A histidine at the end of a helix marked this site on a viral homing endonuclease. Beside it ran a loop rich in proline and glycine, and nearby lay a strand carrying a tryptophan and a methionine. The binder was a nanobody of 126 residues, numbered here sequentially along the chain. All the structures and binding effects that follow were computed, and none was measured at the bench.

Target sequence: MNTEDEVWMPVPSKPGLMASSWGRVILPVREYKMPNGGVRRTRPRPTYGAKTKSSKTARHEYMGVCSLHFGNMKVHRMVCEAFHGPAPFAGAVVIHLDEDATNNRPSNLRWGTQKENLNMPGFIAYCKTRTGENSPVVKARKMKEQHGSA

Starting nanobody: QVQLVESGGGLVQPGGSLRLSCAASGSTGYRLYTGWYRQAPGKQRELVAHISGYGYINYADSVKGRFTISRDNAKNTVYLQMNSLKPEDTAVYYCNERRGRVYSIESGTFEYYDSWGQGTQVTVSS

Predicted starting complex, target first:
Amino acid sequence: MNTEDEVWMPVPSKPGLMASSWGRVILPVREYKMPNGGVRRTRPRPTYGAKTKSSKTARHEYMGVCSLHFGNMKVHRMVCEAFHGPAPFAGAVVIHLDEDATNNRPSNLRWGTQKENLNMPGFIAYCKTRTGENSPVVKARKMKEQHGSA
Amino acid sequence: QVQLVESGGGLVQPGGSLRLSCAASGSTGYRLYTGWYRQAPGKQRELVAHISGYGYINYADSVKGRFTISRDNAKNTVYLQMNSLKPEDTAVYYCNERRGRVYSIESGTFEYYDSWGQGTQVTVSS
Repeated sequence: MNTEDEVWMPVPSKPGLMASSWGRVILPVREYKMPNGGVRRTRPRPTYGAKTKSSKTARHEYMGVCSLHFGNMKVHRMVCEAFHGPAPFAGAVVIHLDEDATNNRPSNLRWGTQKENLNMPGFIAYCKTRTGENSPVVKARKMKEQHGSA
Repeated sequence: QVQLVESGGGLVQPGGSLRLSCAASGSTGYRLYTGWYRQAPGKQRELVAHISGYGYINYADSVKGRFTISRDNAKNTVYLQMNSLKPEDTAVYYCNERRGRVYSIESGTFEYYDSWGQGTQVTVSS
């Protein structure tokens, strides 16, 4: 499924956190004292995060990760920040292009407005622009008539 | 070691147009982000527009519909086409580019470049 090399980038807002082109993150390395007086160092462990459900419905899952330093974080924000730059304005949110909030590849993410995000039924308005001659079904049929059977 | 050279600034009347260019040289790693920022006297630097390595574009609300960011990968150059310019657009415009290269996840060895150009003045006045 992953046919391209994985690229890792620092997440600017979270020092030590890295995000990848596959939608994975690595938490910062930590050191802590053991009861015997020694020091243990965590290893970098890439993760897609854990599925977390919105309080509204089960159809809105996202990938989350938790850190003692940074608290709860949304993987899509870490990936979007690392690969698409800082949020362009206050209140910017991440849009999943395929509407699958568990698919955090940078190619599937963009910054957008909260209005755009709250219009997940905005596909209703988008679908309205696809009715009649503009519908994907009508356009696909016209393409077949022009180019024959695909 | 990335060098960014900005050009295209100048004096223009309100309603006029300018095209800024940001040419990058000496680059290593993956280009992940190129953005234009501006800073007017006495104000904080603000984002104008950015384009990711995947081609996704974001604009500040104040420039939407008037400015267009684009990229020519063959020339390693990012452009900002500025139309319908207003006196409020008067500022020094800076190009910013981020690149990264990871050598080892296990050791955490990577390079990250956050490069800025020298700035180019844009002045909009009658």

In the starting model, the nanobody's CDR2 surrounded that histidine, H84, with S52 hydrogen bonding to it and Y54 and Y56 lying against it. CDR1 touched the target's M9, G85 and P86, while CDR3 reached its W8, P10 and I26. Each round altered the baseline, meaning the best design up to that point. Substitutions always refer to the nanobody.

The first round combined Y30K, L32E and R98I, which were expected to weaken the complex. L32 had rested on the target's M9, R98 had grazed P12 and P86, and Y30 had no steady partner. The variant could not be placed reliably. A charge beside methionine may have been unwelcome, but no single substitution could be blamed.

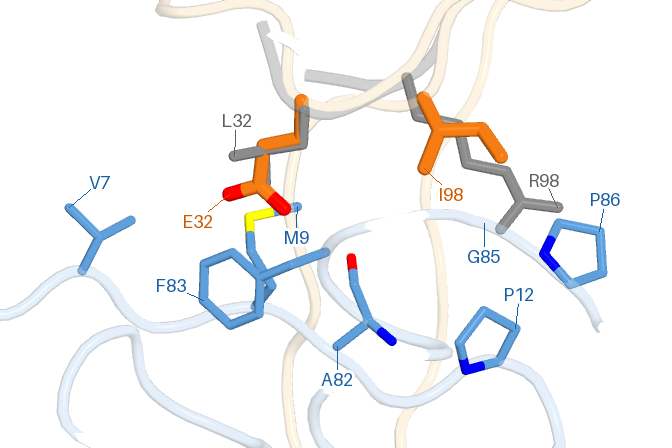
L32E and R98I near the target's M9, P12 and P86, with old side chains in gray, new ones in orange and target residues in blue. In every panel, a dashed line is a polar contact in that particular model; only those that persist from model to model count as bonds in the text.

The binder bearing H50F, Y56D and R99Y was predicted to stick worse than the baseline. H50 had touched the target's G85, and Y56 had covered H84, L97 and R110 while hydrogen bonding to the S107 backbone. R99 had made no lasting contact. With no trustworthy model of the new complex, the cause stayed open.

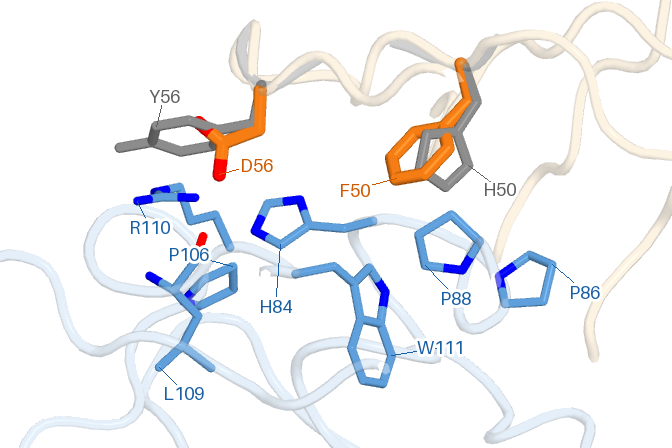
Y56D and H50F near the target's H84, P86 and R110.

For the Y103G variant, modelled binding deteriorated. Y103 had no consistent partner on the target, and the variant's position was uncertain, so contacts did not explain the result. Glycine may have loosened CDR3.

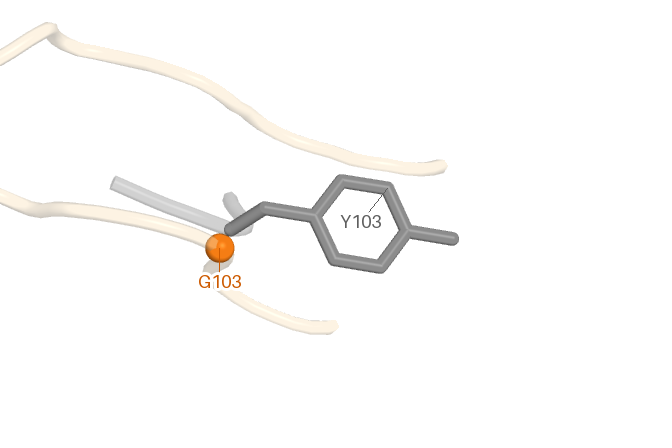
Y103G, with no target residue close enough to be drawn.

Together, L32F, Y54V and G100K were expected to weaken the complex. L32 and, faintly, G100 had touched the target's M9, while the Y54 ring had spread across F83, H84, P106 and S107. Valine could hardly cover that surface, although this was only a plausible reason, since the variant gave no dependable structure.

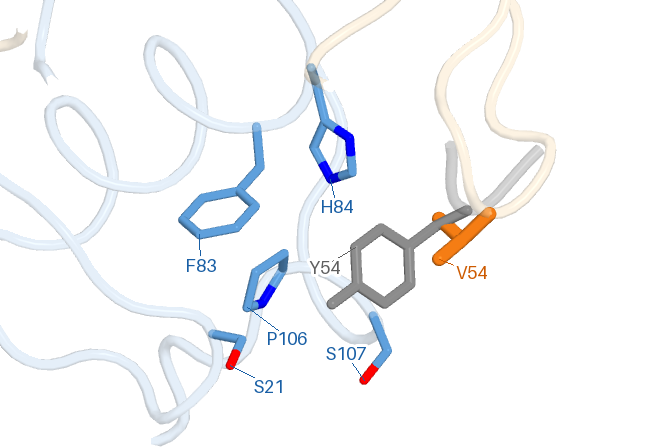
Y54V beside the target's F83, H84, P106 and S107.

The binder bearing Y33Q was predicted to stick far better than the baseline. Tyrosine had lain on the target's G85 and P86, whereas glutamine hydrogen bonded to the backbone of A82 and leaned on F83. Helix ends often expose carbonyl oxygens, which suit a slender amide donor.

The whole nanobody also shifted. Its H50 gained a hydrogen bond to the H84 backbone, and its Y37 and L47 met P86, while L32, V102 and F110 left M9, W8 and P10, respectively. The gain probably reflected this new seating as well as the glutamine's own bond. Y33Q entered the baseline.

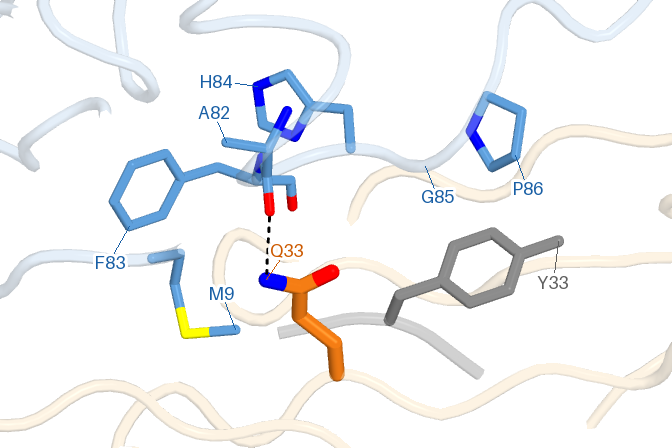
Y33Q among the target's A82, F83, G85 and P86.

For the variant with Q33V, G53V and Y59I, computed binding deteriorated sharply, and no convincing arrangement emerged. Valine could not supply the side-chain bond from Q33 to the target's A82. G53 had only brushed F83, and Y59 had brushed P88. The missing amide was a natural suspect, though crowding at position 53 was also possible.

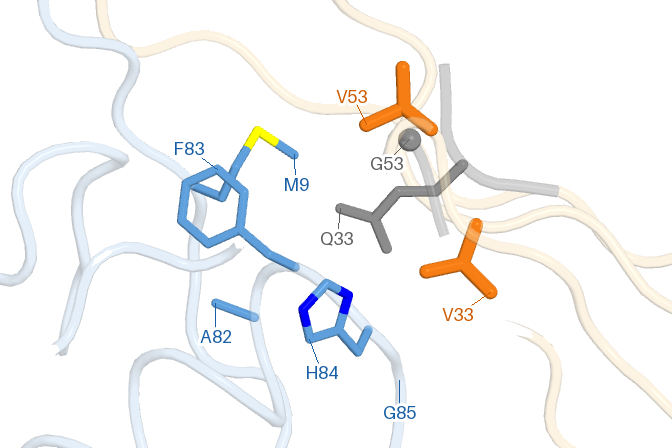
Q33V and G53V near the target's A82, F83 and H84.

The trio V102L, Y103G and I105P was expected to strengthen the complex. Leucine kept valine's contact with the target's D5. Y103 had by now been resting on W8, and the glycine instead formed a backbone-to-backbone hydrogen bond with E6. Position 105 left P46 and, as proline, nestled against W8, M18 and I26, a nonpolar patch well suited to its compact ring. The nanobody's R31 also reached V7, and Y113 replaced Y112 on P10 while touching M18.

All three substitutions were carried forward, and the credit belonged to the set. Y103G had fared poorly alone in the starting design, which suggested that its value depended on its neighbors or on the shifted seating.

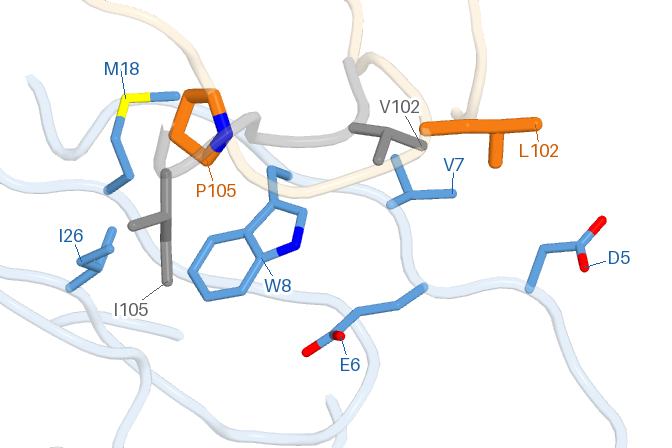
I105P and V102L beside the target's D5, W8, M18 and I26.

The binder bearing H50N was predicted to stick far worse than the baseline. Histidine had lain against the target's H84 and G85 and hydrogen bonded to the H84 backbone, but asparagine held no steady contact. Although polar, it was apparently too short or wrongly shaped for the job. The nanobody's Y54 also left F83, and new L32 contacts with V7, M9 and F83 did not compensate.

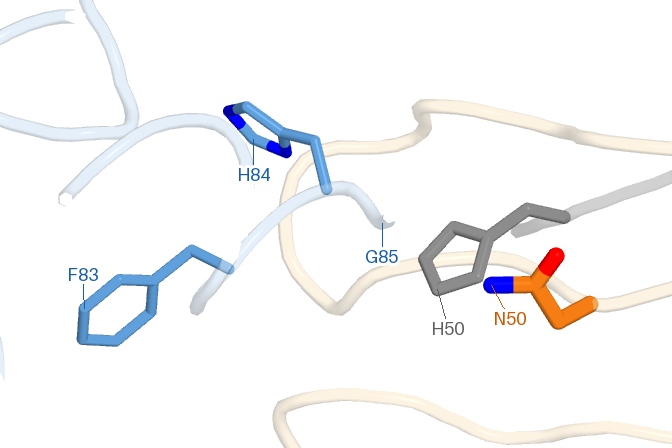
H50N next to the target's F83, H84 and G85.

For the variant with R99L, R101F and L102F, predicted binding deteriorated. Position 99 still only skimmed the target's M9. F101 kept the arginine's main-chain bond to W8 and added packing on W8 and M18, while F102 touched V7 as well as D5. However, the hydrogen bonds from the nanobody's G103 to E6 and from Q33 to the F83 backbone disappeared. Extra nonpolar contact seemed a poor trade for those bonds.

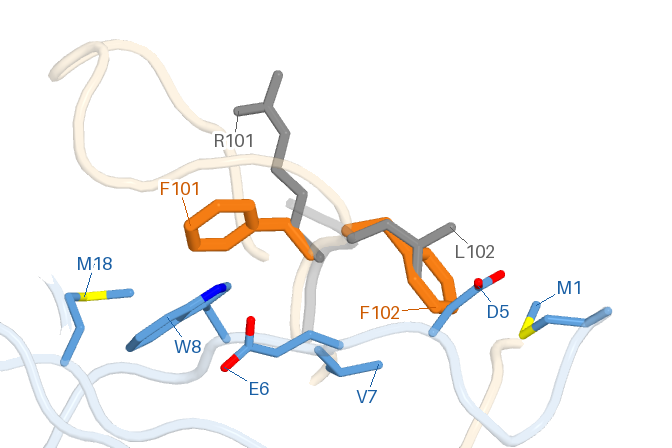
R101F and L102F along the target's D5, V7, W8 and M18.

Y59G was expected to leave the complex essentially unchanged. Tyrosine and glycine alike made only glancing contact with the target's P88, so the ring appeared to contribute little. The nanobody's Y56 picked up R110, and the baseline kept Y59.

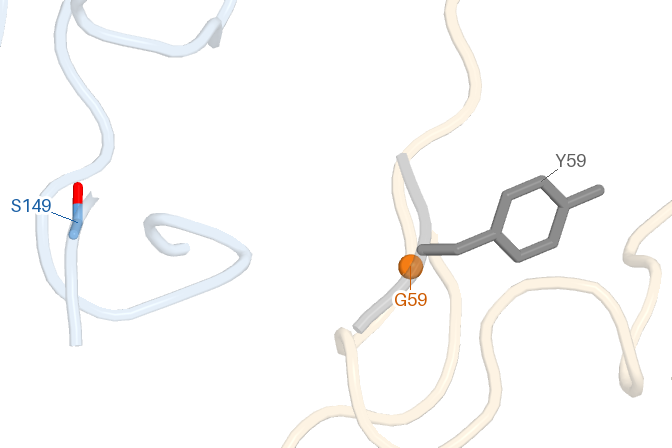
Y59G, with the target's S149 drawn.

The binder bearing R98Y was predicted to stick much worse than the baseline. Arginine had stretched along the target's M9 and P12 and hydrogen bonded to the backbones of P10 and A82, bridging strand and helix. Tyrosine touched P10 and P12 but made neither bond, and the nanobody's Q33 lost its bond to F83. A rigid ring presumably could not replace a long, flexible chain tipped with hydrogen-bond donors.

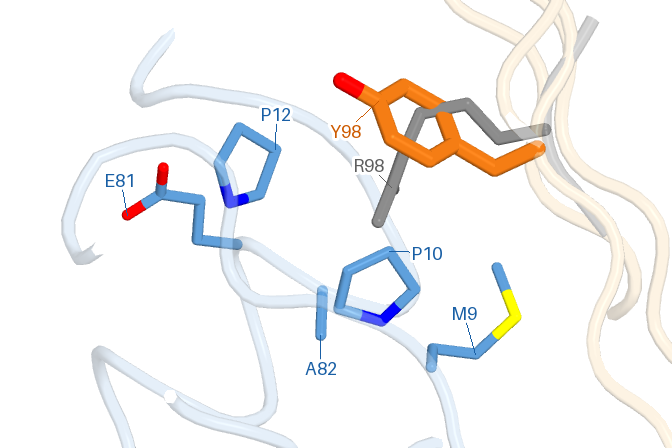
R98Y among the target's M9, P10, P12 and A82.

For the variant with L102Y, F110Y and Y113H, modelled binding deteriorated greatly. Y102 added the target's V7 to its D5 contact, but position 110 moved from P10 and G16 to M18, and H113 lost the tyrosine's hold on P10 and M18. The nanobody's Y112 returned to P10, while L47 and Y54 left P88 and F83. Disturbed aromatic packing around P10 was a likely contributor, though no substitution was tested alone.

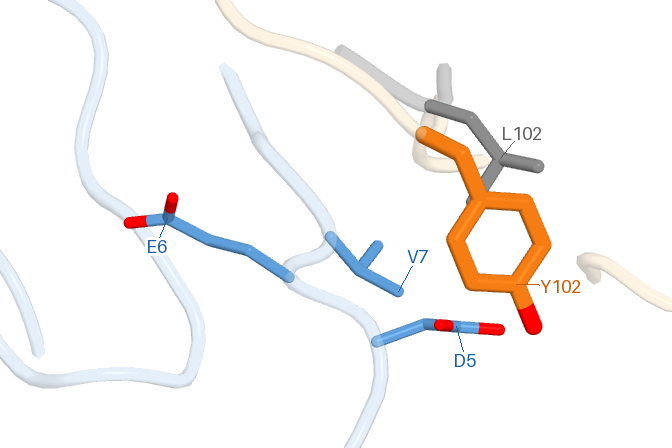
L102Y beside the target's D5, E6 and V7.

Y56E was expected to leave the complex about as strong as before. Tyrosine had touched the target's H84 and hydrogen bonded to the S107 backbone. Glutamate kept the H84 contact, gave up the bond and reached R110, whose positive charge may have offset the loss. Y56 stayed in the baseline.

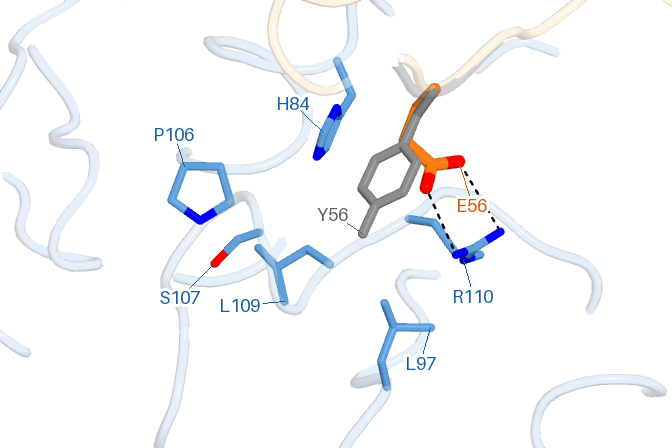
Y56E near the target's H84, S107 and R110.

The binder bearing S52R was predicted to stick far worse than the baseline. Serine had sat tightly against the target's H84 and hydrogen bonded to it. The arginine variant could not be positioned with confidence, most likely because so long a side chain had no room there.

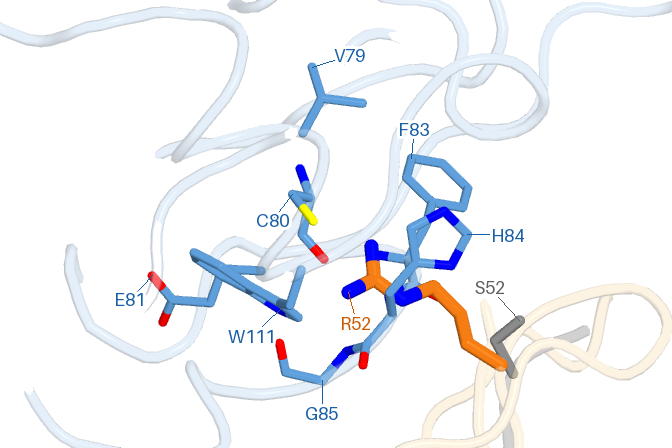
S52R near the target's E81, F83, H84 and W111.

For the variant with Q33Y, G100V and P105I, computed binding deteriorated severely, leaving no reliable structure. This set removed the glutamine that bonded to the target's A82 and F83 and the proline that sat on W8, M18 and I26. It also added bulk where G100 passed close to V7, W8 and M9. The result agreed with the earlier gains at positions 33 and 105 without separating their effects.

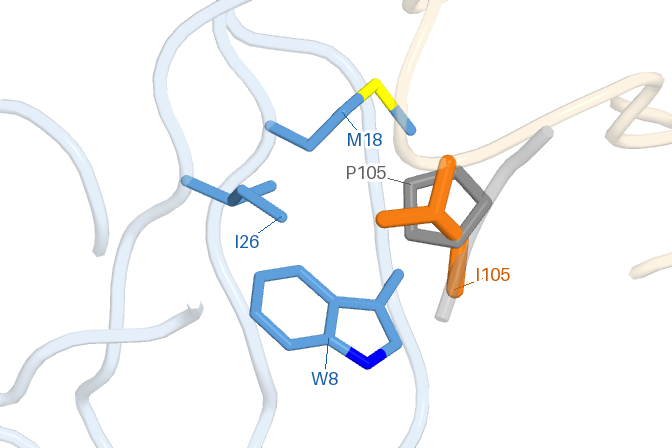
P105I against the target's W8, M18 and I26.

N58G was expected to weaken the complex greatly. Asparagine had fitted against the target's P88 and W111, and glycine kept neither contact. The nanobody shifted, losing the Q33 bond to A82 and the contacts of L47 with P88 and R31 with V7, although F110 and Y112 found W8 and P10. This modest side chain seemed to brace the wider interface.

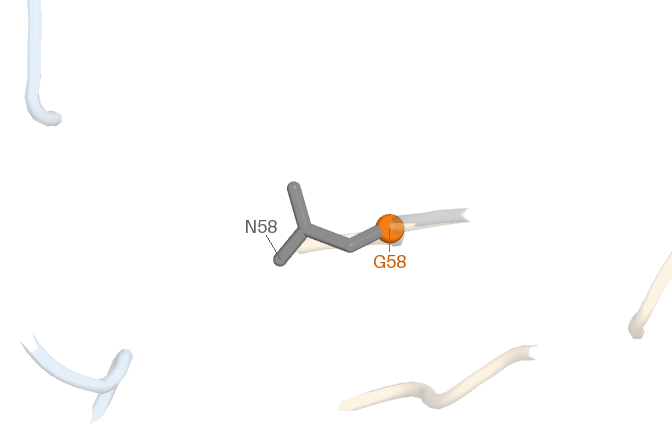
N58G, with no target residue near enough to be drawn.

The binder bearing Y30R, S52D and I57L was predicted to stick much worse than the baseline. Position 30 still touched the target's V7, D52 still hydrogen bonded to H84, and position 57 still had no steady partner, so the local contacts explained little. Elsewhere, the nanobody's R31, L47 and H50 left V7, P88 and G85, while L32 and Y56 gained contacts. Confining a charge at position 52 may have been costly, but that substitution was not isolated.

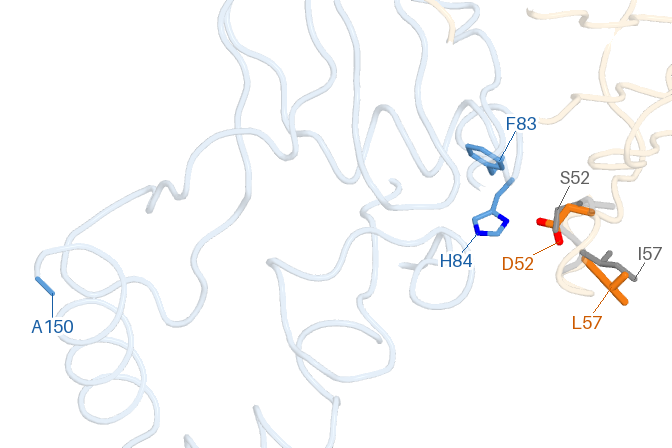
S52D and I57L, with the target's F83, H84 and A150.

The best design overall came from the seventh round and carried Y33Q, V102L, Y103G and I105P. It was predicted to bind far better than the starting nanobody, with a confidently modelled interface.

Final nanobody: QVQLVESGGGLVQPGGSLRLSCAASGSTGYRLQTGWYRQAPGKQRELVAHISGYGYINYADSVKGRFTISRDNAKNTVYLQMNSLKPEDTAVYYCNERRGRLGSPESGTFEYYDSWGQGTQVTVSS

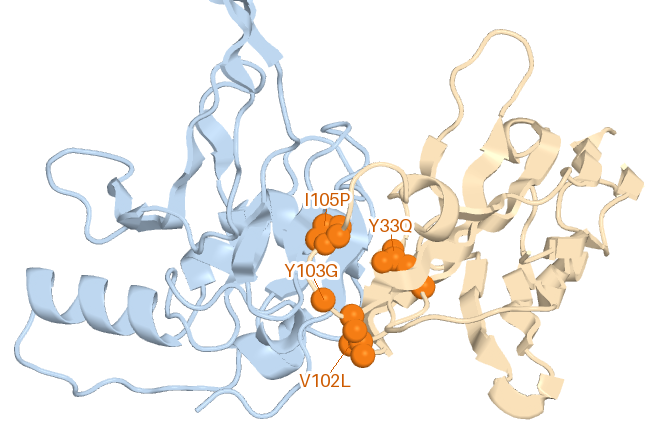
The whole final complex, with the target in pale blue, the nanobody in pale orange and side chains differing from the start as orange spheres.

Taken together, the predictions favored a binder that offered hydrogen bonds to the target's exposed backbone around the helix end. The clearest preferences were glutamine at nanobody position 33 for A82 and F83, arginine at 98 to bridge P10 and A82, histidine at 50 and a small serine at 52 for H84, and asparagine at 58 against P88 and W111. The Y54 ring covered the adjoining surface, although it was never varied alone.

Along the target's strand, the favored CDR3 paired its backbone with E6 and W8 through G103 and R101, set P105 on the nonpolar patch, and laid F110 and Y113 against P10. The support for these choices came from grouped substitutions. Position 56 tolerated glutamate and position 59 tolerated glycine. The models argued against bulk at 52, shorter side chains at 50 and 58, and aromatic replacements that added packing at the expense of hydrogen bonds to the target's backbone.